An arginine projects from a strand of the target, an endonuclease domain-containing protein from Sphingomonadaceae, amid other basic side chains. Its charged tip can form salt bridges and hydrogen bonds, while its long stem offers a surface for packing.

The target sequence is MTLPEGLLWQALRQRPNGFKFRRQHPAGIYILDFYCAVVRLAIEVDGSSHDGPDALRHDAARTHWLTAQGVTVLRITAADILRDLPAVVDHIISHSQRLLPLHRSPCRGGMITSGTRQIAHVPPPAH

The starting design, a 93-residue minibinder, is MLEELFKKAYEKLKEEGLNRILNLLEEVIKNAEYIEEGEEEDSNPGYGYINFTSPDYDAEISFRREGGKLYAQVVIYYKDEAIDSVRILLEEQ

Predicted starting complex, target first:
């Protein structure tokens, strides 16, 4: 995990505005840097890209496949993370909030104990 | 229905002898404090997920139809990082 990825993860793991992000989420043949399941948002840090035509074609195929699976892909540059991490996090949260009304309500209640605490930090998607 | 798909996925894990991830899944479910479900409404029908959250571990089971075949993916997370996963075929077309 690169320094920019590590900085972003430190922020995203705090569940900003209640959004839960996963690291290294498997999706088909791809591994997503960060992923928020409730809004099906993948965050890809541009700094792990490789130069050349093959890298560009692979990025396009990856995005096409993920989009076909209902996953929105948001690319963030390593430079932006290093320059202004709070702004990057705000951007990700704004994107997540805009996606939230497009998805089904995530939950029909907690199970045995404190499930409601996690709901209180992330509103369910509206229908 | 997500409950029926979950039961089918669980039985498939047993049938295929995927004991490591089955045991992890069972332990997370046993200790779960919260369950989250989501379903896709749009042109990608059949997508859905169930996530079980315990203190340090989550187990997510997601369902997706590709080319008429229905797949389940099980992912185990430790502190929100994926540490194990499997993708299994639930239904042929």
């Amino acid at each position: 995990m690169t320094l920019p990825e590590g900085l972003l993860w430190q922020a995203l793991r705090q569940r900003p505005n209640g959004f839960k992000f996963r690291r290294q989420h498997p999706a088909g043949i791809y591994i997503l840097d960060f992923y928020c399941a409730v809004v099906r948002l993948a965050i890809e840090v541009d700094g792990s890209s490789h130069d050349g035509p093959d890298a560009l074609r692979h990025d396009a195929a990856r995005t096409h496949w993920l989009t076909a699976q209902g996953v929105t892909v948001l690319r963030i540059t390593a430079a932006d993370i290093l320059r202004d991490l709070p702004a990057v996090v705000d951007h990700i949260i704004s994107h997540s909030q805009r996606l939230l009304p497009l998805h089904r309500s995530p939950c029909r209640g907690g199970m045995i104990t404190s499930g409601t605490r996690q709901i209180a930090h992330v509103p369910p998607p509206a229908h | 229905m997500l409950e029926e798909l979950f039961k089918k996925a669980y039985e498939k894990l047993k049938e295929e002898g995927l004991n490591r991830i089955l045991n992890l899944l069972e332990e997370v479910i046993k200790n779960a404090e919260y369950i989250e479900e989501g379903e896709e409404e749009d042109s990608n029908p059949g997508y859905g997920y169930i996530n079980f959250t315990s203190p340090d571990y989550d187990a997510e089971i997601s369902f997706r139809r590709e080319g008429g075949k229905l797949y389940a993916q099980v992912v185990i997370y430790y502190k929100d990082e994926a540490i194990d996963s499997v993708r299994i075929l639930l239904e042929e077309q």

That arginine is target R22, initially surrounded by binder residues N51, D58, Y77 and D80. All structures here are computed, and every verdict on binding is a prediction from a modeled interface rather than a measurement. Each variant carries mutations in the binder and is compared with the working design, which it replaces only if it is predicted to bind better.

The first variant combines P55K, in a loop with no lasting target contact, and S85H, where a fifth-strand serine rests against target P26. It is predicted to bind more tightly and becomes the working design. K55 remains free, while H85 keeps the proline contact. The imidazole may cover that ring more fully, although the two mutations cannot be separated.

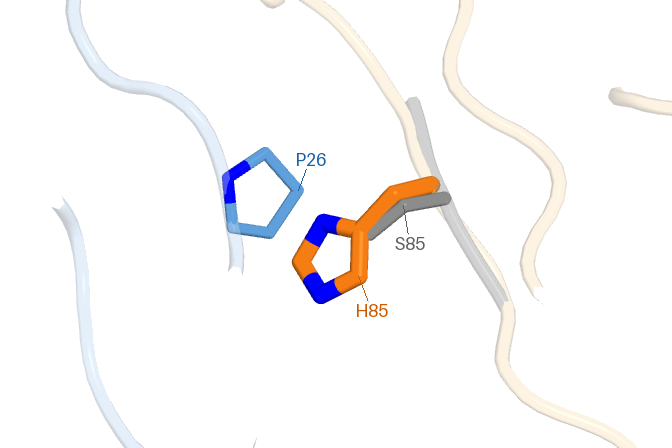
S85H beside target P26, with the old side chain gray, the new one orange and the target blue. These views use one predicted model apiece and draw its polar contacts as dashes; the text follows the consensus of the predictions, so the two can differ.

D58Y and E81Q replace acids that form salt bridges with target R22 and R23, respectively. The predicted effect is strongly negative. Y58 lies against target K20 and R22, and both new residues hydrogen-bond to their arginines, but binder N51 and D80 lose their links to R22. A new bridge from binder E60 apparently cannot make up for the disrupted charge pairing.

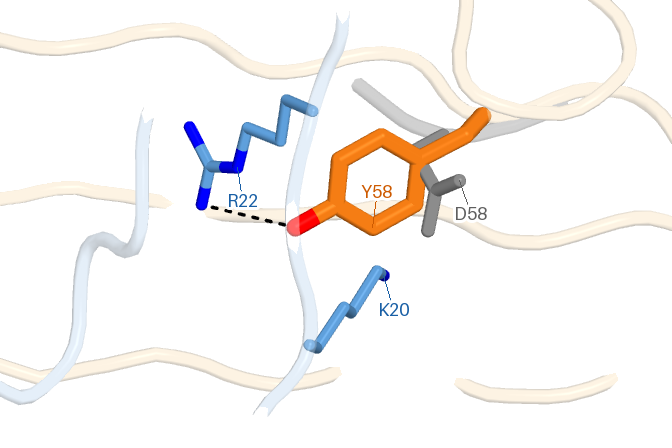
D58Y with target K20 and R22.

K79D and D80E alter a loop where K79 grazes target W9 and R13, and D80 touches W9, bridges R15 and R22, and pairs with the backbone of R23. This variant underperforms in silico. D79 gains a salt bridge to target R13, and E80 adds one to K20 while keeping the old partners. These contacts do not explain the decline.

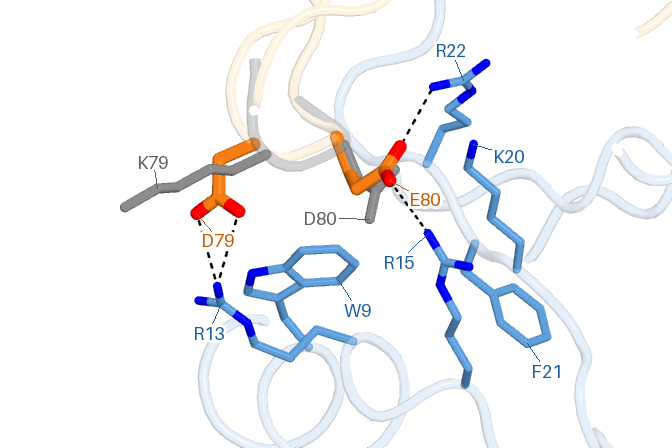
K79D and D80E among target W9, R13, R15, K20 and R22.

E33K changes a first-strand residue whose backbone pairs with target I112, and R64N shortens a side chain that now only brushes target Q69. The result is a better predicted binder, so both mutations are kept. K33 has no persistent contact in this model, and N64 remains marginal. Removing an arginine that faces a basic target may help, but the contacts offer no clear reason.

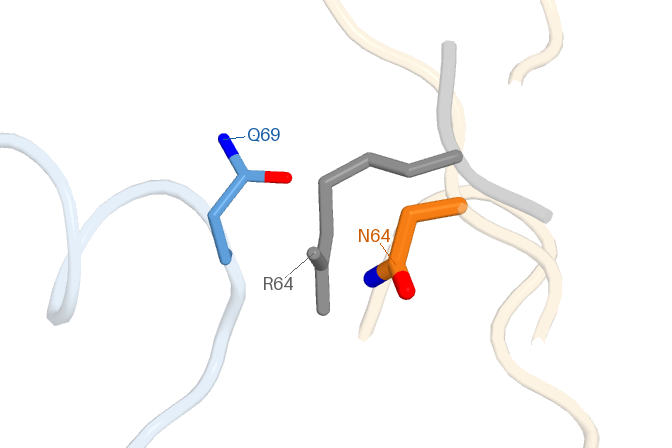
R64N near target Q69.

On the third strand, D58E lengthens an acid bridging target K20 and R22, while E66G removes a side chain that lies against and hydrogen-bonds to target W65. Binding is predicted to weaken. E58 keeps both bridges but no longer packs against R22, G66 loses W65, and the binder shifts. Either loss could matter, as could glycine's tendency to loosen a strand.

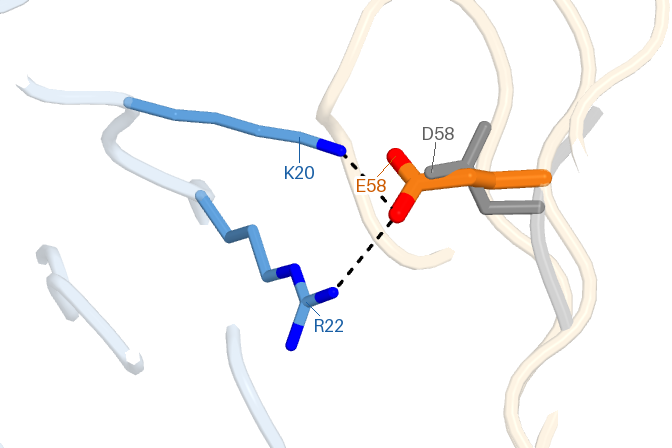
D58E with target K20 and R22.

Y47W enlarges a loop residue resting on target R40, and V75I enlarges a fourth-strand residue resting on target P26. Together they give a poorer predicted binder. Both retain their partners, though binder N44 loses contact with R40. The extra bulk may fit less well at one site or both.

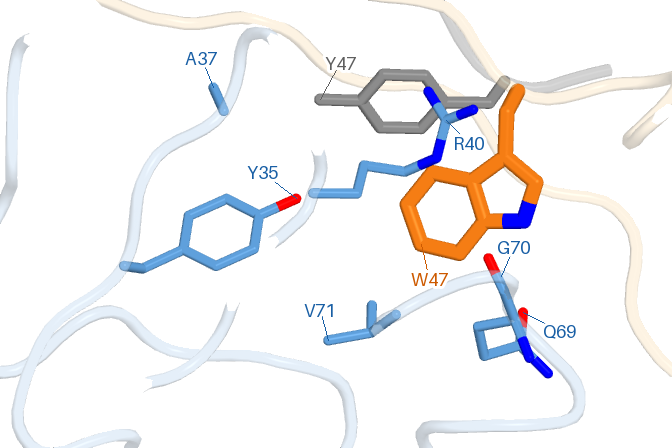
Y47W amid target Y35, A37, R40 and Q69.

D80N and E81L neutralize neighboring acids, the first paired with target R15 and R22, the second with R23. The variant is predicted to bind more weakly. N80 keeps the backbone pairing and hydrogen-bonds to target R22, while L81 lies along R23 and Q24. The salt bridges are gone, suggesting that neutral contacts are an incomplete substitute on this basic patch.

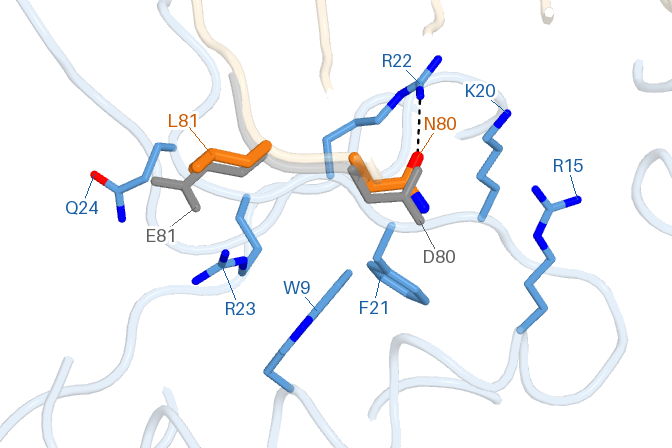
D80N and E81L with target W9, R15, R22, R23 and Q24.

Y77L replaces a fourth-strand tyrosine that leans on target R22 and hydrogen-bonds to H25, and A82G trims a residue paired with the backbone of target R23. The pair underperforms by a wide margin in silico. L77 still reaches R22 and G82 keeps its backbone bond, but the H25 bond disappears and binder D80 loses its bridge to R22 as the pose moves. Loss of the phenol, added flexibility, or both may unsettle this cluster.

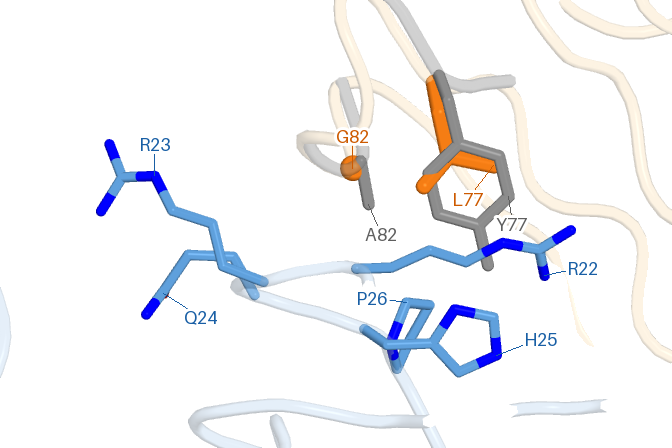
Y77L and A82G along target residues R22 to P26.

E36R reverses a charge paired with target K20, while N51D puts an acid where an amide hydrogen-bonds to target R22. Predicted binding is essentially unchanged, and neither is kept. R36 merely skims target V38. D51 forms a salt bridge with R22, but binder D80 loses its own, so gains and losses plausibly cancel.

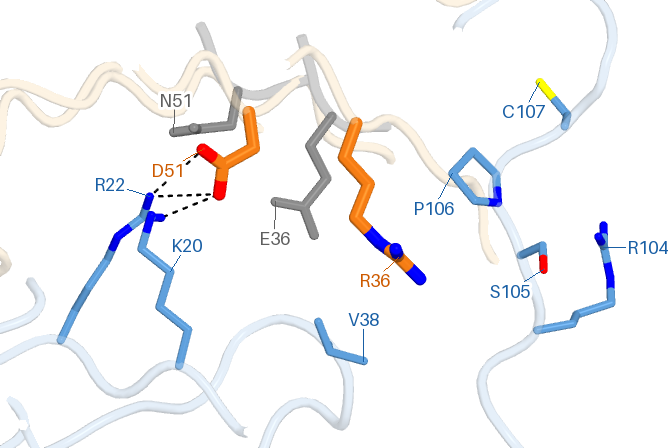
E36R and N51D with target K20, R22 and V38.

E3L alters a first-helix residue with no regular target partner, and Y77H changes the ring that meets target R22 and H25. This variant is predicted to bind much more weakly. L3 stays off the interface and H77 retains both contacts, although the binder moves. The contacts alone do not account for the drop; perhaps the shorter ring reaches its partners only from a less favorable position.

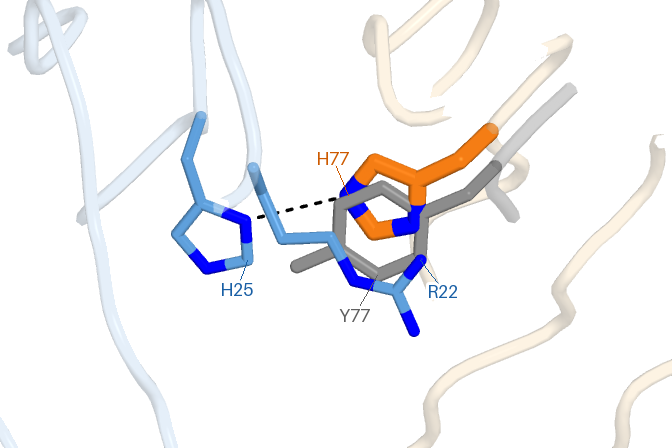
Y77H beside target R22 and H25.

G38Y adds a side chain at an unengaged first-strand position, and Q73M replaces a glutamine that touches target P26 and hydrogen-bonds to its backbone. The variant outperforms the working design in silico and takes its place. Y38 meets target S105, and M73 extends across P26, A27 and G28. In the shifted pose, binder K33 pairs with target I112 and binder R87 reaches G28. Broader packing may outweigh the lost hydrogen bond, with either mutation contributing.

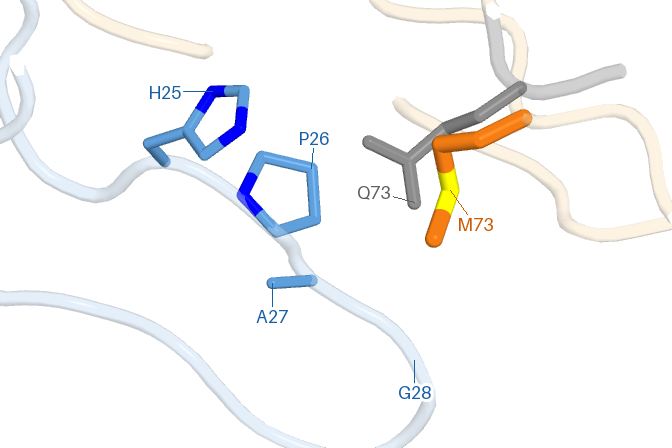
Q73M along target H25, P26, A27 and G28.

Y38D exchanges the tyrosine on target S105 for an acid, while V75T adds polarity against target P26. The predicted effect is neutral, so the working design stands. D38 bridges target R40 and R104, and T75, similar in shape to valine, stays on the proline. The first strand trades contacts with target C107 and I112 for others at G115 to R117, apparently an even exchange.

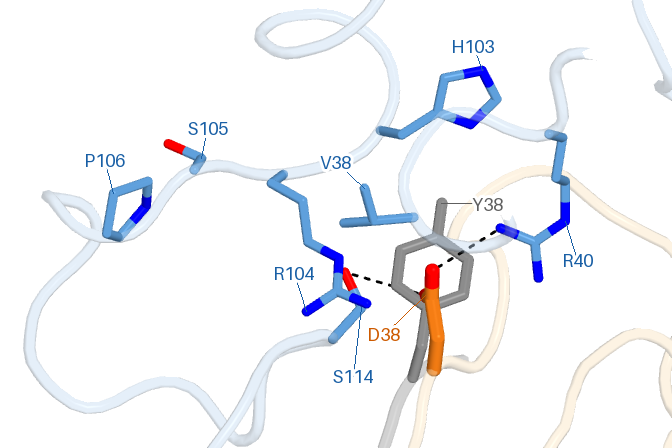
Y38D among target R40, R104, S105 and S114.

E37T and E60D modify glutamates that lightly touch the target, the first at P106 to R108 and the second at H25. In silico, the variant performs about as well as the working design. T37 pairs with the backbone of target C107, D60 has no stable partner, and binder E36 loses its bridge to target K20. Neither original side chain appears essential.

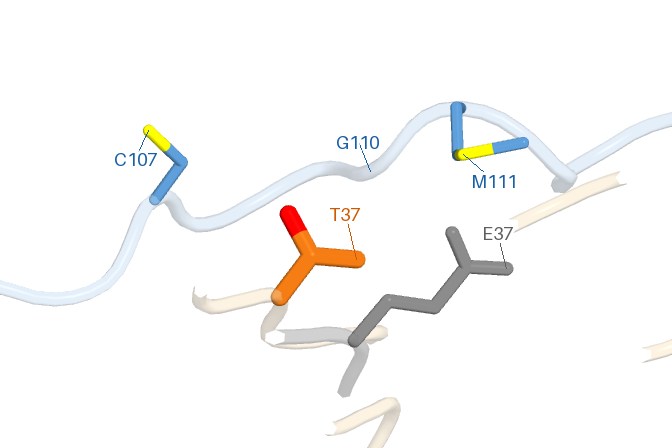
E37T with target C107, G110 and M111.

A32Q enlarges a loop residue grazing target I112 and R117, and E66R reverses the charge beside target W65. There is little predicted difference. Q32 makes no lasting contact, while R66 hydrogen-bonds to the backbone of target A68 and Q69. Those bonds may offset both the loss of W65 and the nearby positive charge of target R40.

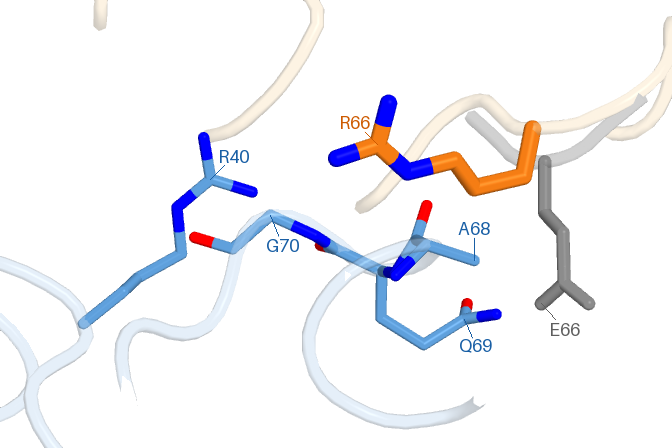
E66R near target R40, A68 and Q69, with the old binder laid onto the new pose.

Y34W enlarges the ring lying across target G109 to M111, and Y77K substitutes lysine for the tyrosine at target R22 and H25. The result is a far poorer predicted binder. No reliable pose emerges, so new contacts cannot be assigned. A positive charge beside R22 is a plausible cause, although the tryptophan may contribute.

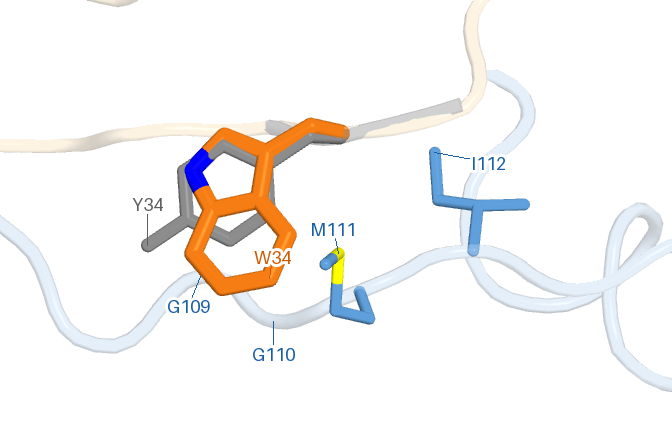
Y34W by target G109 to I112, with the variant laid onto the working design's pose.

Y38D is next paired with E66I, changing the residues that meet target S105 and W65. The predicted effect is negative. D38 bridges target R40, and I66 touches W65 without a hydrogen bond. Since Y38D was tolerated alongside V75T, suspicion falls on the loss of polar bonding at position 66, though the pose also changes.

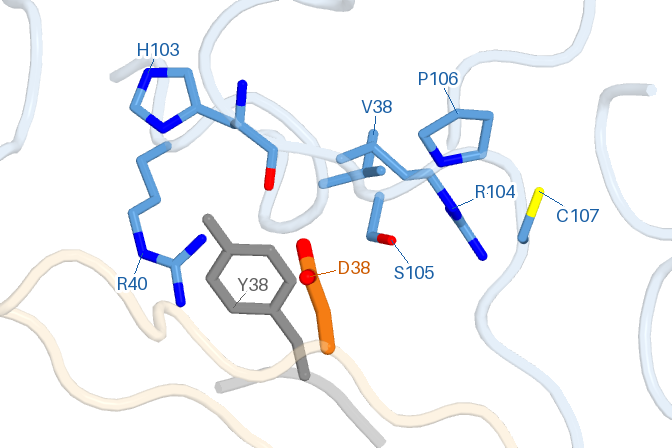
Y38D with target R40, H103, R104 and S105.

Y34L and I35Y alter the first strand, where Y34 covers target G109 to M111, and I35 touches I112 and pairs with the backbone of G110. Predicted binding holds roughly steady. L34 disengages, while binder Y35 finds target I119 and V122. This part of the target seems to accommodate alternative packing.

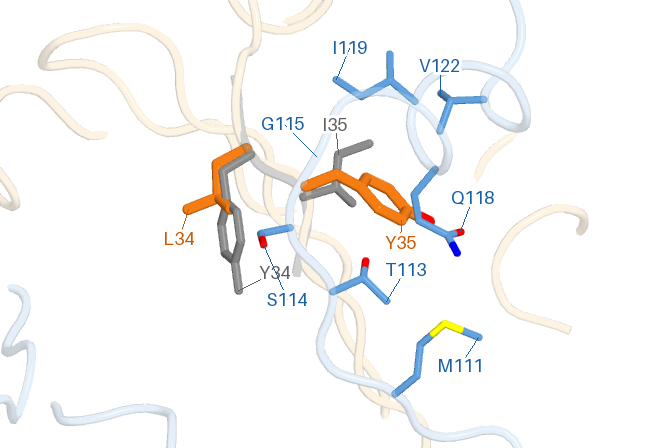
Y34L and I35Y near target M111, I119 and V122.

Y10K changes a helix residue without a consistent target contact, and E37V replaces the acid skimming target P106 to R108. The variant neither gains nor loses appreciably in silico and is set aside. K10 stays unengaged, and V37 meets target I119, perhaps compensating for contacts lost at I112.

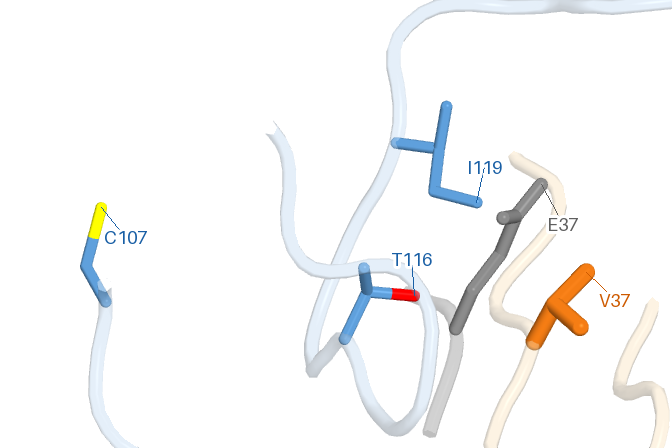
E37V with target C107, T116 and I119.

The best design overall carries E33K, G38Y, P55K, R64N, Q73M and S85H, and is predicted to bind far more tightly than the start, with a confidently modeled interface. Its sequence is MLEELFKKAYEKLKEEGLNRILNLLEEVIKNAKYIEEYEEEDSNPGYGYINFTSKDYDAEISFNREGGKLYAMVVIYYKDEAIDHVRILLEEQ

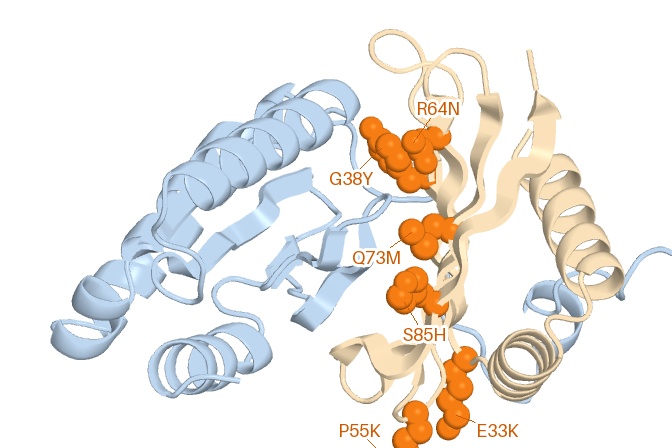
The final complex, with the target pale blue, the binder pale orange and side chains that differ from the start as orange spheres.

The predictions favor a binder organized around target R22 and its strand. That means short acids at binder positions 58 and 80, an acid at 81 facing target R23, and backbone pairing from positions 80 and 82. They also favor tyrosine at 77, reaching both R22 and H25: every variant replacing it falls sharply, although each carries a second mutation.

Around target P26 to G28, the favored surface combines binder M73 and H85 with a small branched residue at 75. Position 66 appears to suit a side chain that can hydrogen-bond, whereas the first strand tolerates varied chemistry. The changes to avoid, by these predictions, are neutralizing or lengthening the central acids, replacing Y77, and introducing glycine into the contacting strands. An extra salt bridge alone is no assurance of tighter predicted binding, even against so basic a site.